# An antibody Fv against a halobacterial output domain-containing protein from Halobellus

Target sequence: MEYSPRPETVSGAVVSAVADAEDVSPLELTPLASVLDPDALDALFASDSMAIEEVRFDYEGYTVVIDDNRDVTLLE

Starting Fv, with VH and VL each numbered sequentially: VH: QVQLVQSGAEVKKPGSSVKVSCKASGGTFGTHLVSWVRQAPGQGLEWMGGILPGVVVKNYAQKFQGRVTITADESSAYMELSSLRSEDTAVYYCATWYVLDEDPYLEYWGQGTLVTVSS VL: DIQMTQSPSTLSASVGDRVTITCRASQNVKEDVAWYQQKPGKAPNLLIYKASTLHTGVPSRFSGSGSGTEFTLTISSLQPDDLATYYCQQYYKRFTFGQGTKVEVK

All structures and binding effects described here came from computed models of the complex and assessments of their interfaces, not from measurement.

## CDR-L3 and the heavy-chain loops

The first variant combined VH L52I with VL K93Y. In its parent, the starting design, VH L52 in CDR-H2 packed against the helical target residues A40 and L44, while VL K93 in CDR-L3 only grazed target D48 and S49. Predicted affinity stayed about the same, and the parent was kept. The variant could not be placed reliably on the target, so its contacts were unknown.

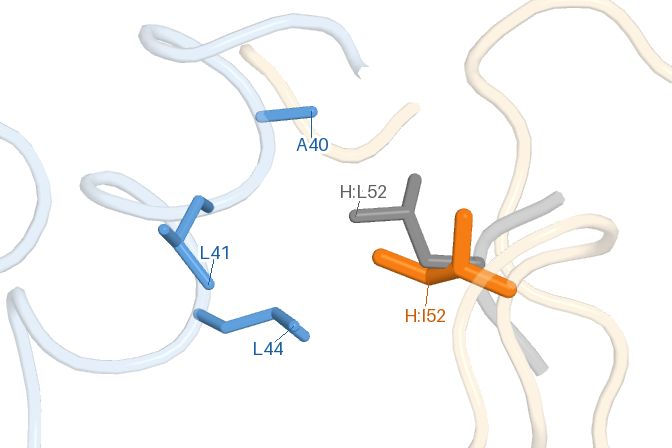
VH L52I beside target A40, L41 and L44, with the old side chain in gray, the new one in orange and target residues in blue. In every panel, a dashed line is a polar contact in that particular model; the text counts only contacts that most of the models share.

VH L33Y was paired with VL R94G. VH L33 in CDR-H1 lay against target M50, and VL R94 packed on target A51 and hydrogen-bonded to target S49, backbone to backbone. Computed binding went up, and this variant became the parent. The tyrosine still met M50 and the glycine kept the backbone bond, although the A51 contact was lost, as was packing between VH K58 and target E54. An aromatic ring may have suited the methionine, or glycine may have eased the fit of CDR-L3, but the two effects could not be separated.

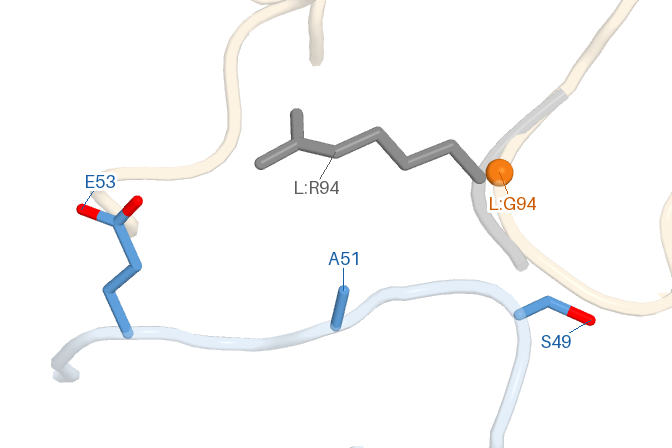
VL R94G with target S49, A51 and E53.

Next came VH V99M and VL G94S. VH V99 in CDR-H3 rested on target A40, and VL G94 made the backbone bond to target S49. The variant was predicted to bind more weakly and was dropped. No dependable pose emerged, leaving it open whether the longer methionine crowded the helix or the serine constrained CDR-L3.

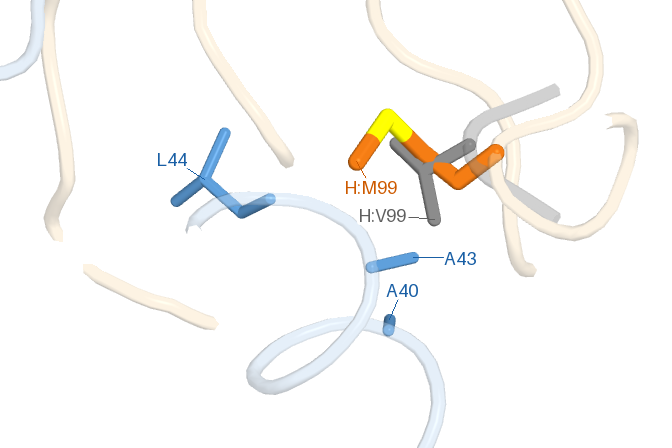
VH V99M with target A40, A43 and L44.

VL Y91Q and VL F95G replaced aromatic residues of CDR-L3. The backbone of VL Y91 hydrogen-bonded to target S49, and VL F95 packed against target S49 and M50. Predicted affinity decreased sharply, so the parent remained. The binding geometry was uncertain, but losing both rings plausibly removed nonpolar surface and support for the loop's shape.

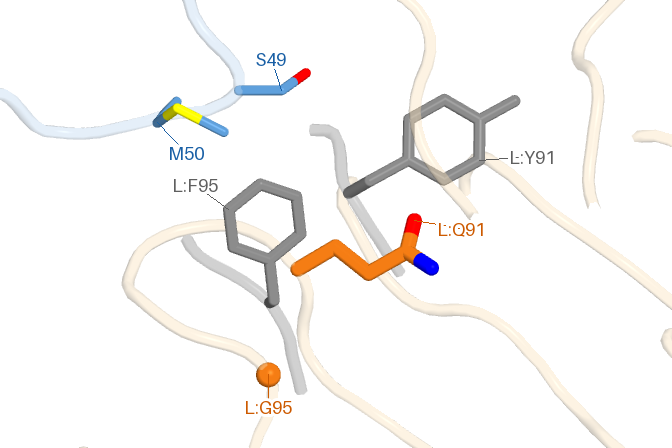
VL F95G and VL Y91Q with target S49 and M50.

## CDR-H2 and CDR-H1 near target M50 to V55

VH V57T was made alone, at a CDR-H2 valine that packed on target L44 and V55. The predicted effect was strongly positive, and the change was carried forward. The threonine itself only brushed target I52, E54 and V55, but its neighbours gained contacts: VH V55 packed on target F57, and VH K58 both packed on target E53 and bonded to its backbone. VL Y91 and F95 lost their contacts with target S49. Threonine keeps valine's branched shape with a hydroxyl in place of a methyl, and this probably let CDR-H2 settle better along the target strand.

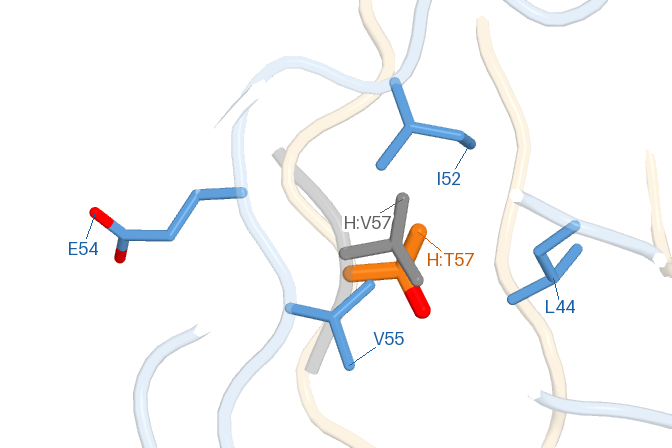
VH V57T with target L44, I52, E54 and V55.

The following variant carried only VH Y33E, at a tyrosine that now packed against target L44 and M50. Computed binding went down steeply, and the tyrosine was retained. Glutamate barely reached either residue. VH T31 left target D37, and the hydrogen bond from VH N59 moved from the backbone of target M50 to that of A51. New packing by VH E102 on target A43 and VH P104 on M50 did not compensate. The likely cost was putting a charge beside nonpolar side chains that a ring had covered.

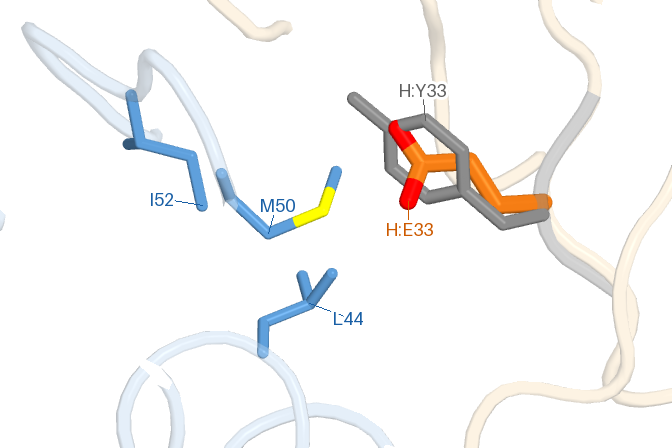
VH Y33E with target L44, M50 and I52.

VH N59I replaced an asparagine that packed on target I52 and hydrogen-bonded to the backbone of target M50. This variant was predicted to bind far more weakly and was set aside. It had no reliable pose, but an isoleucine side chain cannot form a hydrogen bond, which may account for part of the loss.

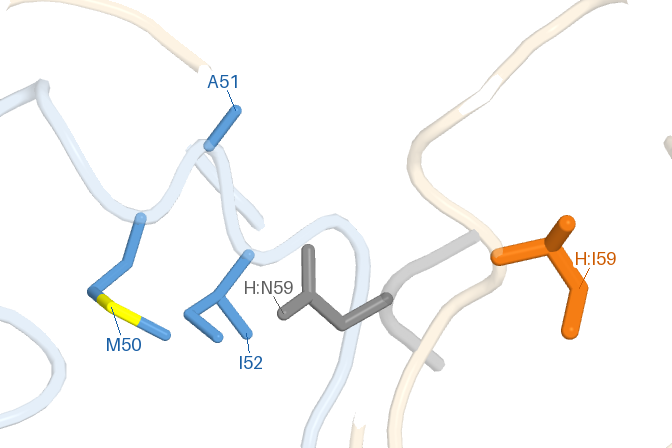
VH N59I, laid onto the parent's pose, with target M50, A51 and I52.

## CDR-H2 and the edges of the interface

VL D32N was tried together with VL K93S. VL D32 in CDR-L1 had no consistent target contact, and VL K93 lightly touched target S49. The predicted effect was strongly negative, leaving the parent in place. Neither new residue engaged the target steadily, and VH N59 lost its bond to target M50. The local contacts did not explain so large a drop, though removing a lysine near an acidic target could have contributed.

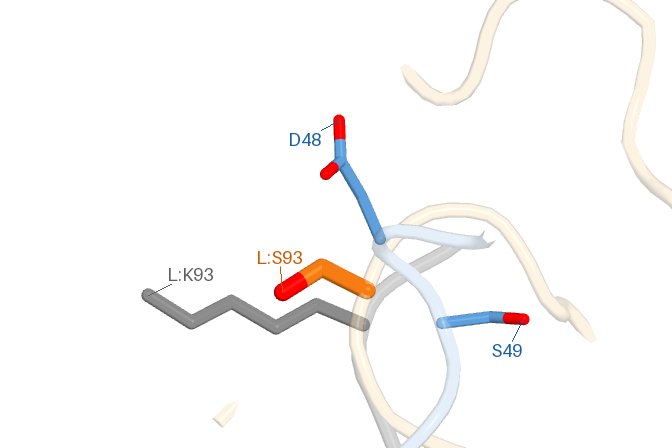
VL K93S with target D48 and S49.

Another variant joined VH L52F to the reversion VH T57V. VH L52 sat on target A40 and L44, and VH T57 skimmed target I52, E54 and V55. Predicted affinity decreased greatly, and neither change was kept. The phenylalanine packed where the leucine had, and the valine packed on I52 and V55. VH K58 lost its hold on target E53 and VH Y33 left L44, while VL Y91 and F95 regained target S49. This largely undid the rearrangement seen with VH V57T, pointing to the reversion as a cause, although the bulkier phenylalanine may have added to it.

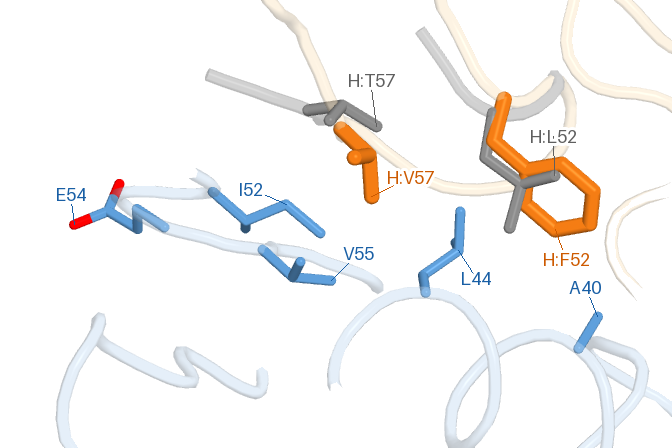
VH T57V and VH L52F with target A40, L44, I52, E54 and V55.

VH K58T came with VH L100F. VH K58 packed on target E53 and E54 and bonded to their backbones, and VH L100 in CDR-H3 lay on target D39. Computed binding went down, so the parent stood. The pose shifted, leaving the threonine barely in contact with E54 while the phenylalanine spread across target D39, A40 and A43. VH T31, W97 and V99 also gained helix contacts, but VH N59 and VL G94 lost their bonds to target M50 and S49, respectively. Extra packing on the helix apparently did not make up for the lost backbone bonds.

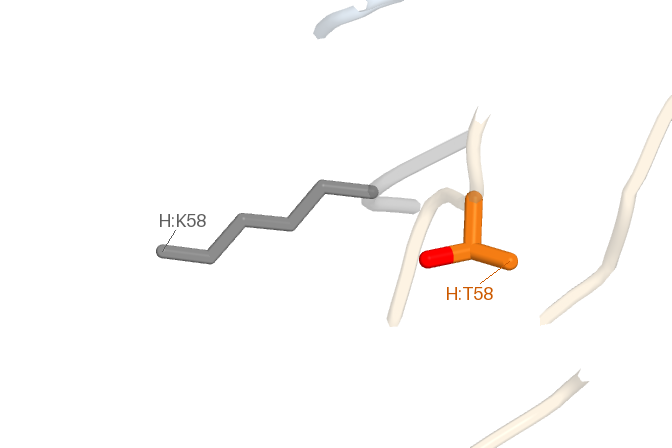
VH K58T, with the parent laid onto the new pose and no target residue close enough to be drawn.

VH V55D and VH K58N both lay in CDR-H2, where VH V55 packed on target V55 and F57 and VH K58 ran alongside target E53 and E54. The pair was predicted to bind much more weakly and was discarded. With no trustworthy pose, only chemistry offered a reason: aspartate brought a charge to a hydrophobic patch, and asparagine removed a positive charge beside glutamates.

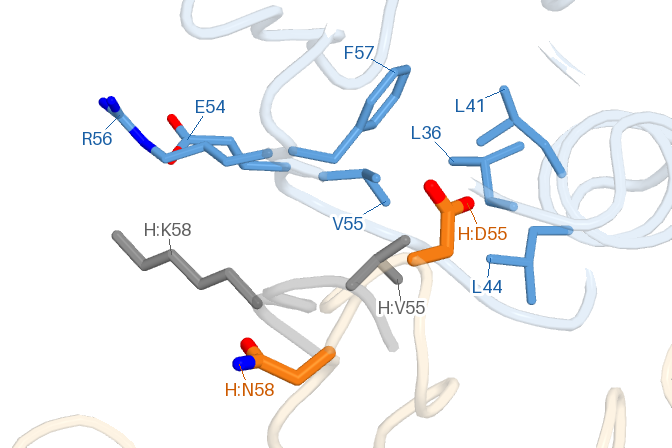
VH V55D and VH K58N, laid onto the parent's pose, with target L36, L41, L44, E54, V55, R56 and F57.

VL D32N was then tried with VH G54S in CDR-H2. Neither VL D32 nor VH G54 had a steady target contact. Predicted affinity increased, making this the new parent. In a shifted pose, VH S54 formed a backbone-to-backbone hydrogen bond with target D37, and VL N32 hydrogen-bonded to target D48 and packed on S49. VH Y33 moved from target L44 and M50 to I52, VH V55 packed on target A40 and L41, and VH T31 left D37. A neutral amide probably suited D48 better than another carboxylate. However, VL D32N had also been in a variant with much weaker computed binding, so it could not be credited alone.

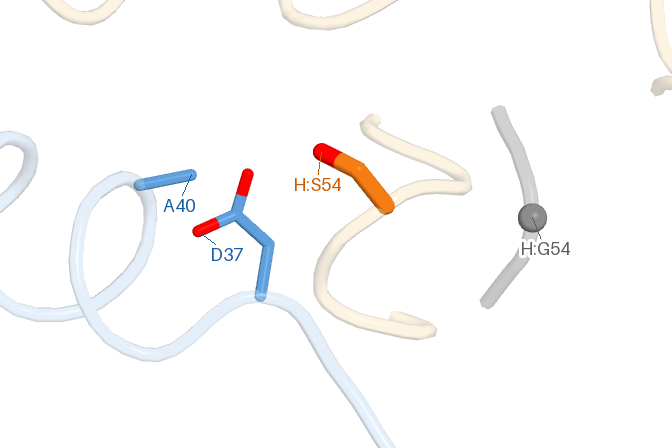
VH G54S, with the earlier parent laid onto the new pose, beside target D37 and A40.

## Contacts around target A46 to E54

VH L52V and VH N59Y were introduced together. VH L52 now packed on target L44, while VH N59 packed on target I52 and bonded to the backbone of target E54. Computed binding went down markedly, and the parent was retained. Both new residues kept those contacts, but VL G94 lost its backbone bond to target A51, VL F95 left I52, and VH D103 came close to the like-charged target D48. The larger tyrosine or smaller valine may have altered how the Fv sat, at the expense of CDR-L3.

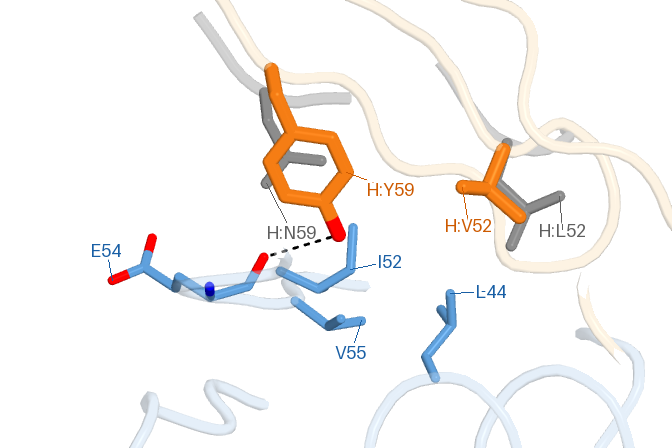
VH N59Y and VH L52V with target L44, I52, E54 and V55.

VH N59Y was also combined with VH L100V. In the parent, VH N59 met target I52 and E54, and VH L100 packed on target D39. The predicted effect was negative, and both changes were dropped. The tyrosine packed on I52 and E54 and hydrogen-bonded to target E53, whereas the valine only grazed target A43. VH W47 gained packing on I52 and VH D103 a bond to target S47, but VH V99, VH E102 and VL K30 lost contact with target A43, A46 and D48, respectively. Valine may have been too short to reach D39, though the tyrosine, common to both variants, could also have been responsible.

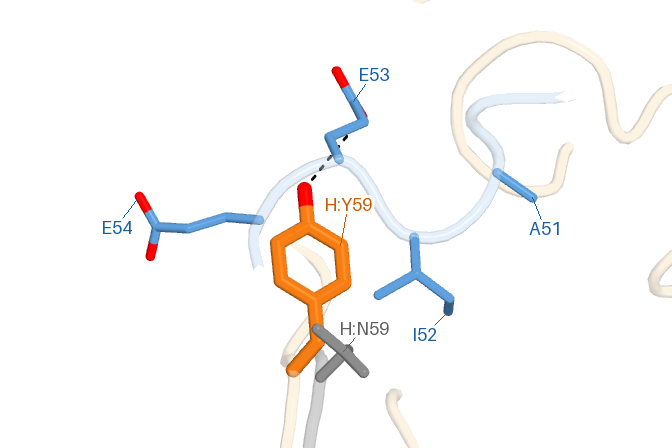
VH N59Y with target A51, I52, E53 and E54.

VL Y91M and VL G94F changed residues that bound through their backbones, VL Y91 to target S49 and VL G94 to target A51 and E53. The variant was predicted to bind far more weakly and was not adopted. The bonds to S49 and A51 survived, but the phenylalanine packed on E53 in place of bonding to it. VH N59 lost its bond to target E54, and VL F95 came off target I52. A ring at VL 94 may have crowded these neighbours, although the loss of the tyrosine was not tested separately.

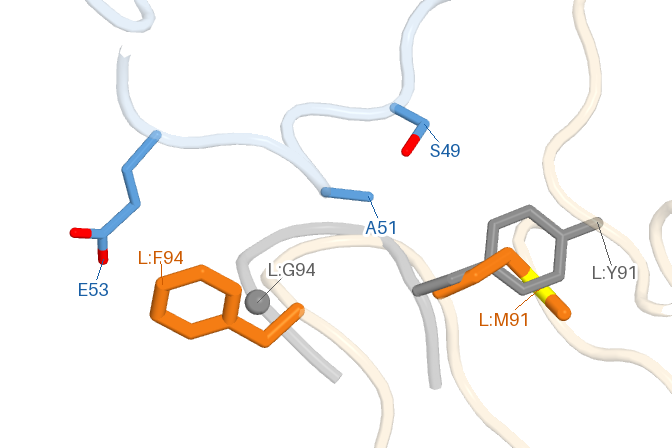
VL G94F and VL Y91M with target S49, A51 and E53.

VH E102N was paired with VL F95L. VH E102 in CDR-H3 packed on target A46, and VL F95 on target A51 and I52. Predicted affinity decreased, so the parent was kept. The asparagine's backbone bonded to target S47, while the leucine reached only A51, and VL Y92 lost its backbone bond to that residue. Leucine was possibly too small to cover I52 and brace the loop, but the VH change may have shared the cost.

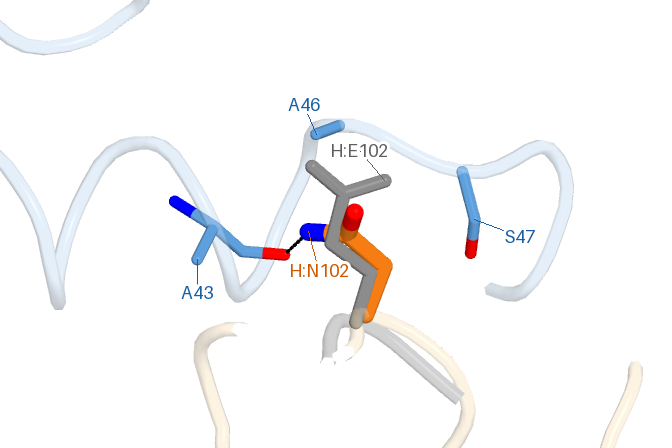
VH E102N with target A43, A46 and S47.

## The resulting interface

The best design overall carried VH L33Y, G54S and V57T with VL D32N and R94G. Its interface was modelled with confidence, and it was predicted to bind far more tightly than the starting Fv.

Final Fv: VH: QVQLVQSGAEVKKPGSSVKVSCKASGGTFGTHYVSWVRQAPGQGLEWMGGILPSVVTKNYAQKFQGRVTITADESSAYMELSSLRSEDTAVYYCATWYVLDEDPYLEYWGQGTLVTVSS VL: DIQMTQSPSTLSASVGDRVTITCRASQNVKENVAWYQQKPGKAPNLLIYKASTLHTGVPSRFSGSGSGTEFTLTISSLQPDDLATYYCQQYYKGFTFGQGTKVEVK

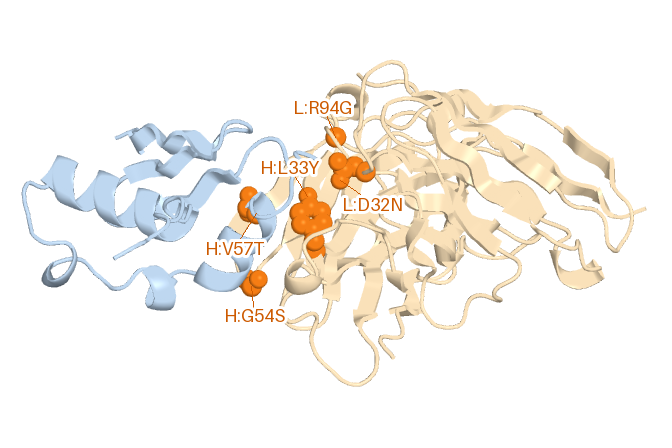
The whole final complex, with the target in pale blue, the Fv in pale orange and side chains that differ from the start as orange spheres.

## What the target wants from a binder

The predictions favored nonpolar side chains on the target helix: VH L52 on L44, VH V55 on A40 and L41, VH V99 on A40, A43 and L44, and VH L100 against D39. Target I52 was covered by aromatic rings from VH Y33, VH W97 and VL F95. Beside target V55, threonine at VH 57 was preferred to valine, the clearest gain from a single change.

The target loop from S49 to E54 was held largely by hydrogen bonds involving backbone atoms, from VL Y91, Y92 and G94 and from VH N59, while the backbone of VH S54 bonded to target D37. The favored residues here were glycine at VL 94 and the compact, polar asparagine at VH 59. The target's acidic residues were matched by neutral or positive partners, with VL N32, K30 and K50 around D48, and VL K93 lying against E53 and forming a salt bridge with D68.

The predictions argued most directly against glutamate at VH 33 and isoleucine at VH 59. Less certainly, because the changes came in pairs, they disfavored a charge at VH 55, bulky rings at VH 59 or VL 94, loss of the aromatics at VL 91 and 95, and replacement of the lysine at VH 58.